# Nanobody swaps at a tryptophan-bearing face of an Acinetobacter junii protein

A tryptophan on a β-strand marks the binding site on the target, a regulator of ribonuclease activity B domain-containing protein from Acinetobacter junii. Around it lie a phenylalanine, several acidic side chains and a helix. The binder is a nanobody (VHH), numbered sequentially rather than by an antibody scheme. All structures and outcomes here are computed, and none has been checked by experiment.

Target sequence, possibly a single domain: MGGLPSNRAVVENLLHHGDRLEIARPVCHWLFFQNETDLAECVHKTQALGFEVVQIDQLDDEHMKFSLQISRIDHVDQYSIDRCTLELLELCKLYNAEYDGWETEVVID

Starting nanobody: QVQLQESGGGLVQAGGSLRLSCAVSGIDISHRRAYWYRQAPGKQRELVAIIRRSGKALYADSAKGRFTISRDNTKNTVYLQMDNLKPEDTAVYYCNASDLGISYWGQGTQVTVSS

Structure prediction before any mutation:
């Protein structure tokens, strides 16, 4: 997993910054692929789930040849983000991709 | 307060080199994912390099063999060494770092490569 922080640690960090987790916000996710076919199929699956492609980059690496950044408006309470990341982890398993975590902005209200 | 401050940009002739620095304050960059992006006028921002939490570096294909990202944990600084620069490398270069899911951006530094 490359030392990814747990969802709980991220959620607690958001709470520490004054985010009440009540407002859905854009949540960005990183996925890495070994080949273009797996990337293309996973992109279609994520779009069917309501994700938008933010960026695709071709990488100079023996194993991680492509990066995919996707985003969707989601709540980030523990339950919501655990369901989201579990679903993405299952897609990564199906398409031999590596899930490299999620990022969002603090929402204060 | 987390701040990312890029430096080291400037005007350079094709074939030359520059070293960009991203000085980080407010968080410990040790074991944090950091990125260099660039954006040319009128173009979409593109990834240049990633240094992962493990320290593994990944590079955009456009940077192949010419750029090196590194992290100096004692100086809390991320670097991008850029060699054999080409006019198409002309862009504003941005540092980005993630701290437990929260993304922080620098203000950018201009790199201009003349032919």
């Amino acid at each position: 997993m490359g030392g990814l922080p747990s969802n709980r640690a991220v959620v607690e960090n958001l709470l520490h910054h004054g985010d009440r987790l009540e407002i859905a916000r854009p949540v960005c996710h990183w996925l890495f692929f070994q080949n273009e076919t797996d990337l293309a199929e996973c992109v279609h699956k994520t779009q069917a789930l309501g994700f938008e492609v933010v960026q695709i980059d071709q990488l100079d690496d023996e194993h991680m040849k492509f990066s995919l950044q996707i985003s969707r408006i989601d709540h980030v309470d523990q339950y919501s983000i655990d369901r989201c990341t579990l679903e993405l982890l299952e897609l990564c398993k199906l398409y031999n991709a590596e899930y490299d975590g999620w990022e969002t902005e603090v929402v204060i209200d | 307060q987390v701040q990312l401050q890029e430096s080291g940009g400037g005007l350079v002739q094709a074939g030359g080199s520059l070293r960009l620095s991203c000085a980080v304050s407010g968080i410990d960059i040790s074991h944090r994912r950091a990125y260099w992006y660039r954006q040319a006028p009128g173009k979409q921002r593109e990834l240049v390099a990633i240094i992962r939490r493990s320290g593994k570096a990944l590079y955009a294909d456009s940077a192949k063999g010419r750029f090196t990202i590194s992290r100096d944990n004692t100086k809390n600084t991320v670097y991008l060494q850029m060699d054999n620069l080409k006019p198409e490398d002309t862009a504003v270069y941005y540092c980005n770092a993630s701290d437990l899911g929260i993304s922080y951006w620098g203000q950018g530094t201009q790199v201009t490569v003349s032919s």

Each round makes one or more swaps in the parent, the best design up to that point, and is compared with it.

## 1. Position 33

R to T at position 33, in CDR1, is favored by the calculation. R33 forms salt bridges with target D100 and E103 and a hydrogen bond to the D100 backbone, whereas T33 has no stable contact. Binder R53 takes up a salt bridge with D100 and releases the backbone of target G3. The contacts do not readily explain the gain, though a shorter residue may relieve crowding among the binder's arginines. T33 is carried forward.

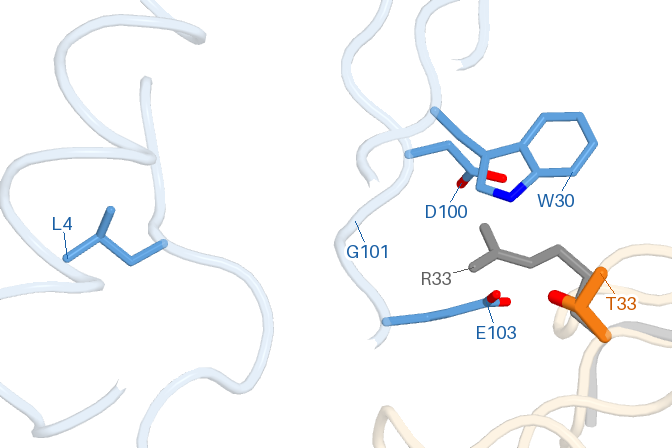
R to T at position 33 near target W30, D100 and E103, with the old side chain gray, the new one orange and target residues blue. Throughout, dashed lines are the polar contacts of just the one model drawn; some don't hold up in repeat predictions, and the text doesn't count them.

## 2. Positions 35, 53 and 100

Y to T at position 35, R to V at position 53 and L to P at position 100 are together strongly disfavored by the calculation. The variant has no reliable bound model. In the parent, Y35 lies against target W30, R53 pairs with target D100, and L100 meets target N13 through packing and a backbone hydrogen bond. Losing the ring, losing the charge or constraining CDR3 with proline could each contribute. The parent stays.

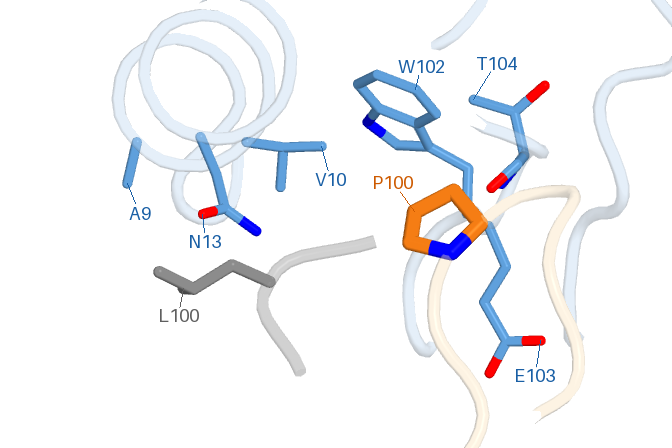
L to P at position 100, laid onto the parent's pose, near target V10, N13 and W102.

## 3. Position 58

With L to S at position 58, in CDR2, predicted affinity falls sharply. L58 nestles among target F32, D61 and M64. Serine touches target L59 and hydrogen-bonds to target D61 but no longer reaches F32 or M64, and binder R52 also leaves M64. The new hydrogen bond apparently cannot replace the nonpolar surface that leucine buries, and the swap is dropped.

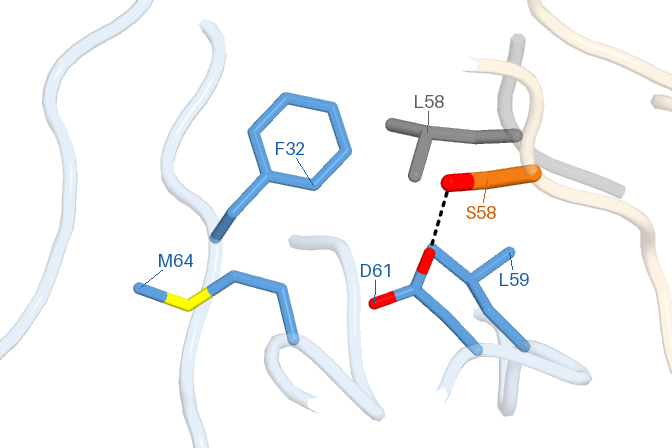
L to S at position 58, with target F32, L59, D61 and M64.

## 4. Position 33

The predicted effect of T to V at position 33 is negative. Neither residue contacts the target consistently, but binder R52 and L58 both lose their packing with target M64. Valine is about the size of threonine and lacks its hydroxyl, so a small polar residue may support the neighboring CDR2 better. T33 remains.

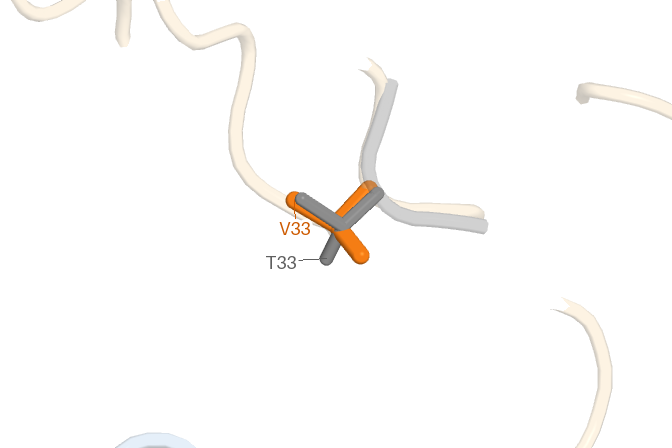
T to V at position 33, with no target residue close enough to draw.

## 5. Positions 35, 59 and 101

The combination of Y to H at position 35, Y to K at position 59 and G to S at position 101 is predicted to be highly damaging. H35 still rests on target W30, and positions 59 and 101 keep their backbone hydrogen bonds to target D60 and T104. S101 even adds contacts with target V10 and W102. Binder R52 shifts from target M64 to F32, and binder L58 also loses M64. These changes do not account for so large a loss, and the parent is retained.

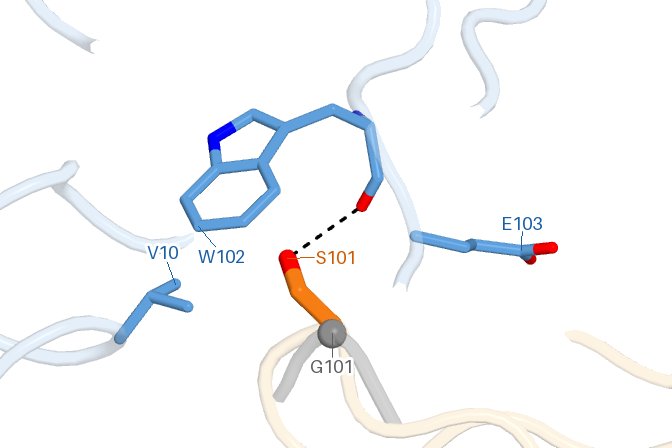
G to S at position 101, with target V10, W102 and E103.

## 6. Positions 35, 100 and 103

After Y to L at position 35, L to A at position 100 and S to D at position 103, predicted affinity falls steeply. No dependable pose emerges. The swaps remove the ring facing target W30, shorten the side chain against target N13, and put a negative charge where serine grazes target E103 and T104. Both poorer packing and repulsion are plausible causes. None of the swaps is kept.

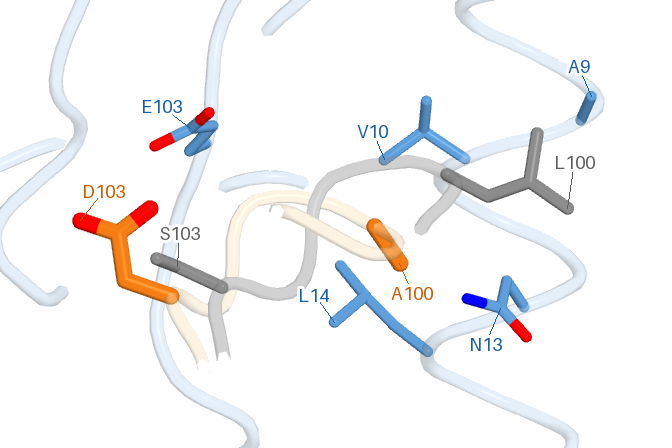
L to A at position 100 and S to D at position 103, laid onto the parent's pose, near target N13, L14 and E103.

## 7. Positions 35, 52 and 102

Y to H at position 35, R to K at position 52 and I to Q at position 102 have a large negative predicted effect. The calculation cannot place this variant with confidence. The parent's I102 sits against target L14, H17 and V106, a mostly nonpolar patch that glutamine may suit poorly. However, the residues facing target W30 and the acidic pair E98 and D100 change too, so the cause is unresolved. The parent is unchanged.

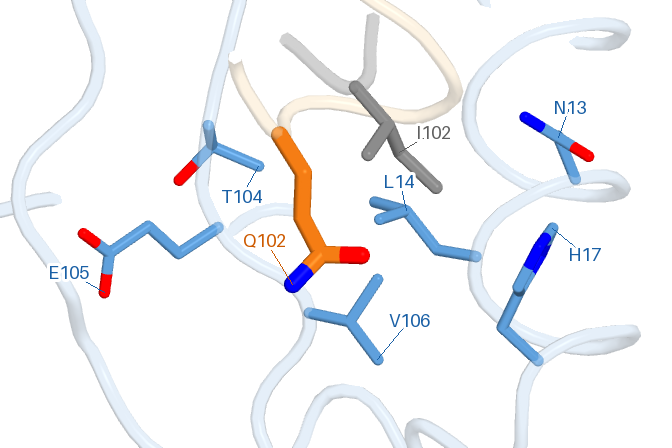
I to Q at position 102, laid onto the parent's pose, near target L14, H17 and V106.

## 8. Positions 56, 59 and 101

Taken together, K to T at position 56, Y to L at position 59 and G to F at position 101 are heavily disfavored by the calculation. The binding mode becomes uncertain. Threonine cannot reproduce the salt bridge from K56 to target D61. Binder G101 comes close enough to target T104 for their backbones to bond, which may leave little room for a larger residue. The variant is set aside.

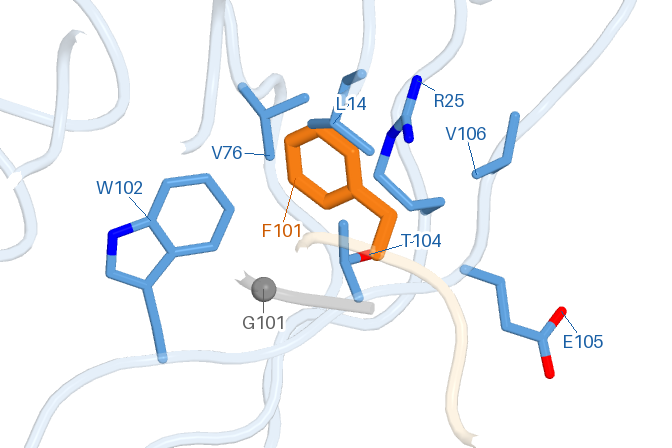
G to F at position 101, laid onto the parent's pose, near target L14, W102, T104 and V106.

## 9. Position 52

R to K at position 52, in CDR2, is predicted to be tolerated, with essentially no change. Lysine keeps the salt bridges to target E98 and D100 and leans on target F32 instead of M64. Binder L58 loses M64, while binder R53 regains the target G3 backbone. Either long, positive side chain seems to serve, and the parent keeps R52.

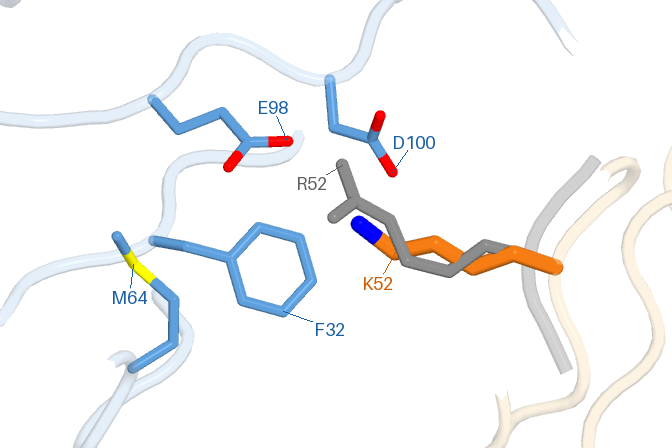
R to K at position 52, with target F32, M64, E98 and D100.

## 10. Positions 35, 56 and 98

For Y to D at position 35, K to N at position 56 and S to G at position 98, the predicted effect is strongly negative. All three positions disengage, giving up the packing on target W30, the salt bridge to target D61 and the hydrogen bond to target E103, respectively. The swaps also make the binder more negative opposite an acidic surface, which probably adds to the cost. They are discarded.

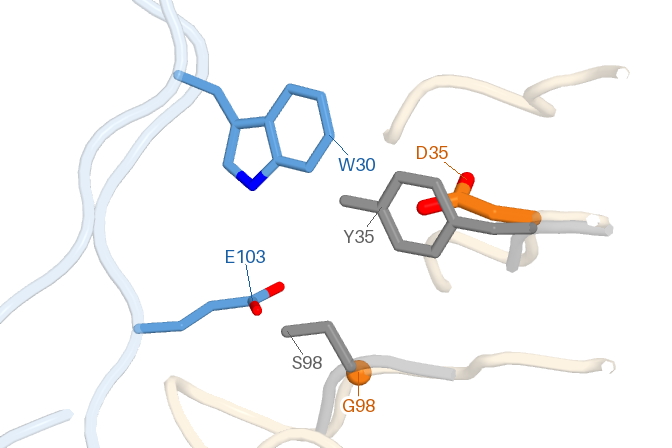
Y to D at position 35 and S to G at position 98, with target W30 and E103.

## 11. Positions 52, 56 and 98

With R to K at position 52, K to Y at position 56 and S to R at position 98, predicted affinity rises. K52 behaves as in round 9, and binder R53 trades target D100 for the G3 backbone. Y56 replaces the salt bridge to target D61 with a hydrogen bond and packing. R98, in CDR3, loses serine's hydrogen bond to target E103 but lies along that residue, bringing positive charge to the acidic strand. Since K52 alone is neutral, the gain probably involves Y56, R98 or both. This variant becomes the parent.

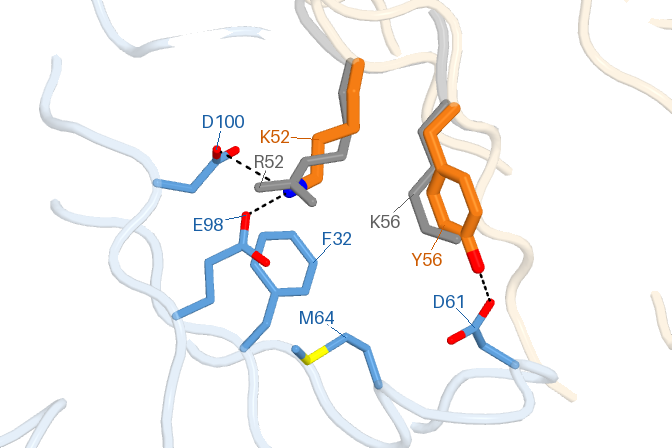
R to K at position 52 and K to Y at position 56, with target F32, D61, E98 and D100.

## 12. Position 52

K to N at position 52 is disfavored by the calculation. The short, neutral asparagine loses target F32 and the salt bridges to target E98 and D100. Binder R53 picks up D100 and target L4, apparently without making up the difference. Together with round 9, this suggests that position 52 needs reach and positive charge, and K52 is retained.

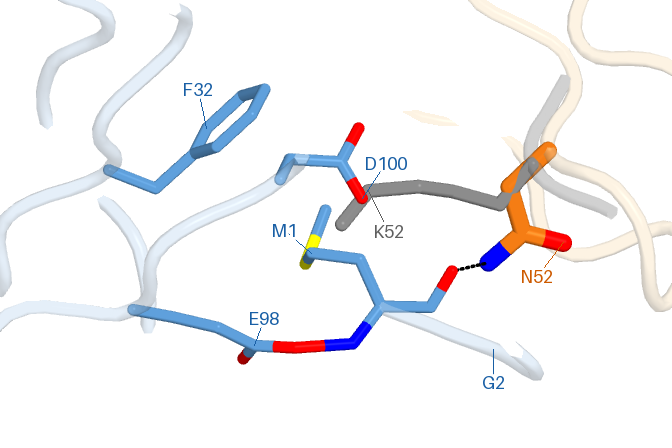
K to N at position 52, with target F32, E98 and D100.

## 13. Positions 98, 99 and 103

R to H at position 98, D to I at position 99 and S to H at position 103, all in CDR3, are predicted to be severely damaging. No convincing complex is obtained. In the parent, R98 and S103 border target E103, and the D99 backbone bonds to target N13. Reduced positive charge or an altered loop shape could be responsible. The parent stands.

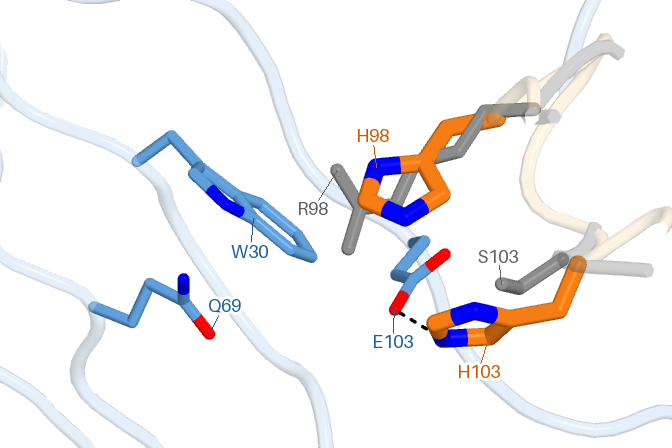
R to H at position 98 and S to H at position 103, with target W30, Q69 and E103.

## 14. Positions 28, 32 and 57

D to T at position 28, R to K at position 32 and A to L at position 57 are jointly predicted to be advantageous. The two CDR1 positions have no lasting target contact before or after, and L57, in CDR2, only brushes target D61. Elsewhere, binder L47 gains packing with target W30 and binder L58 recovers target M64. The benefit may be indirect and cannot be assigned to one swap. All three pass to the new parent.

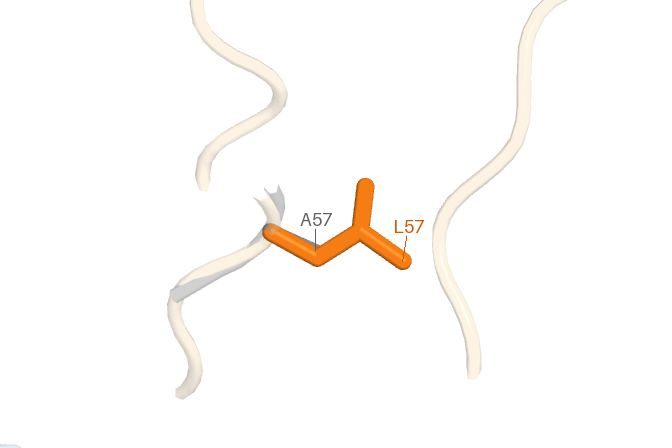
A to L at position 57, with no target residue close enough to draw.

## 15. Position 103

S to R at position 103, in CDR3, leaves predicted affinity about level. Serine only skims target E103, whereas arginine packs against it and forms a salt bridge. In the framework, however, binder Y37 loses its hydrogen bond to target Q69, and binder L47 loses target W30 and its backbone bond to target D57. Gains and losses may cancel, and S103 stays.

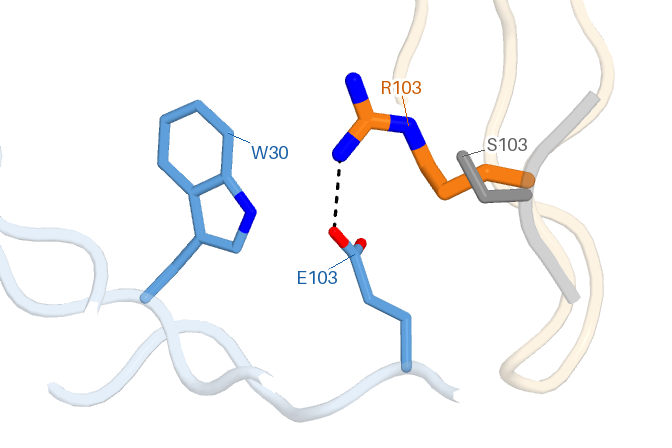
S to R at position 103, with target W30 and E103.

## 16. Position 59

The predicted effect of Y to L at position 59, in CDR2, is neutral. Both residues bond backbone to backbone with target D60, an interaction that needs no aromatic ring. This suggests that L59 is not the main cause of the loss in round 8, although the parent there differs. Y59 is kept.

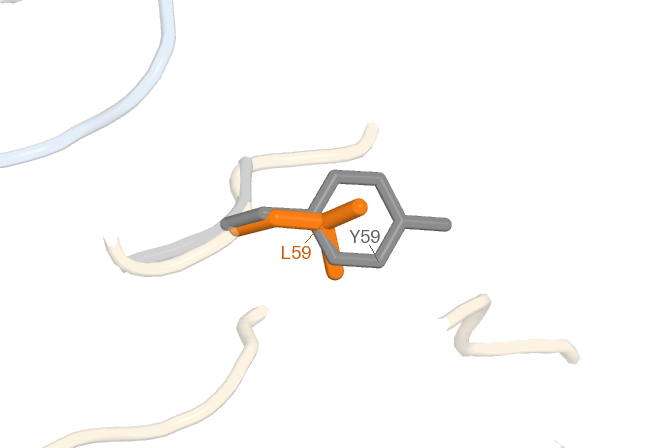
Y to L at position 59, with no target residue close enough to draw.

## The resulting design

The best design overall comes from round 14 and carries T28, K32, T33, K52, Y56, L57 and R98. It is strongly favored over the start by the calculation, and its interface is modelled with confidence. In this model, R98 also reaches target D100 with a salt bridge and a hydrogen bond to its backbone, as R33 does in the starting design.

Final sequence: QVQLQESGGGLVQAGGSLRLSCAVSGITISHKTAYWYRQAPGKQRELVAIIKRSGYLLYADSAKGRFTISRDNTKNTVYLQMDNLKPEDTAVYYCNARDLGISYWGQGTQVTVSS

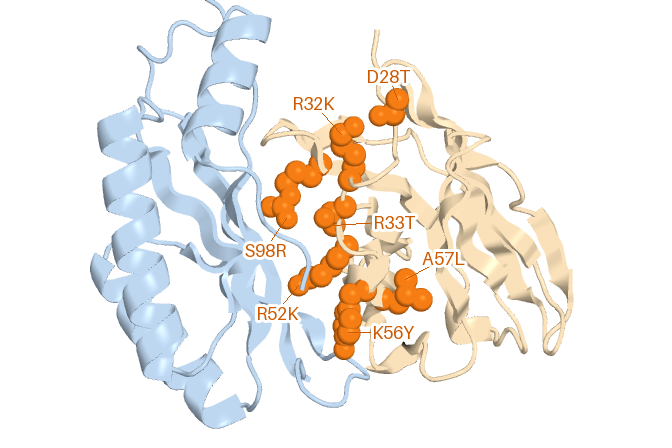
The whole final complex, with the target pale blue, the binder pale orange and side chains that differ from the start as orange spheres.

## What the predictions favor at this site

The predictions favor nonpolar cover for target W30, F32 and M64, supplied by binder Y35, L47, I50 and L58. The clearest evidence is for leucine at 58, where serine alone causes a large predicted loss. Every variant lacking Y35 also fares badly, though each carries other swaps. In CDR3, L100 and I102 cover target N13, L14, H17 and V106, and G101 pairs with the target T104 backbone. These residues are likewise changed only in combination, so keeping them is a precaution.

The acidic target residues E98, D100 and E103 suit long, positive side chains in particular places. Lysine or arginine serves at binder position 52, and R98 belongs to a favored set, along with Y56 against target D61. An extra salt bridge is not enough in itself: arginine at 103 brings no predicted gain, and at 33 threonine is preferred to both arginine and valine. Position 59 binds through its backbone and accepts tyrosine or leucine.

The calculations argue against small polar residues at 58, short neutral ones at 52 and, less directly, new negative charge facing the acidic strand.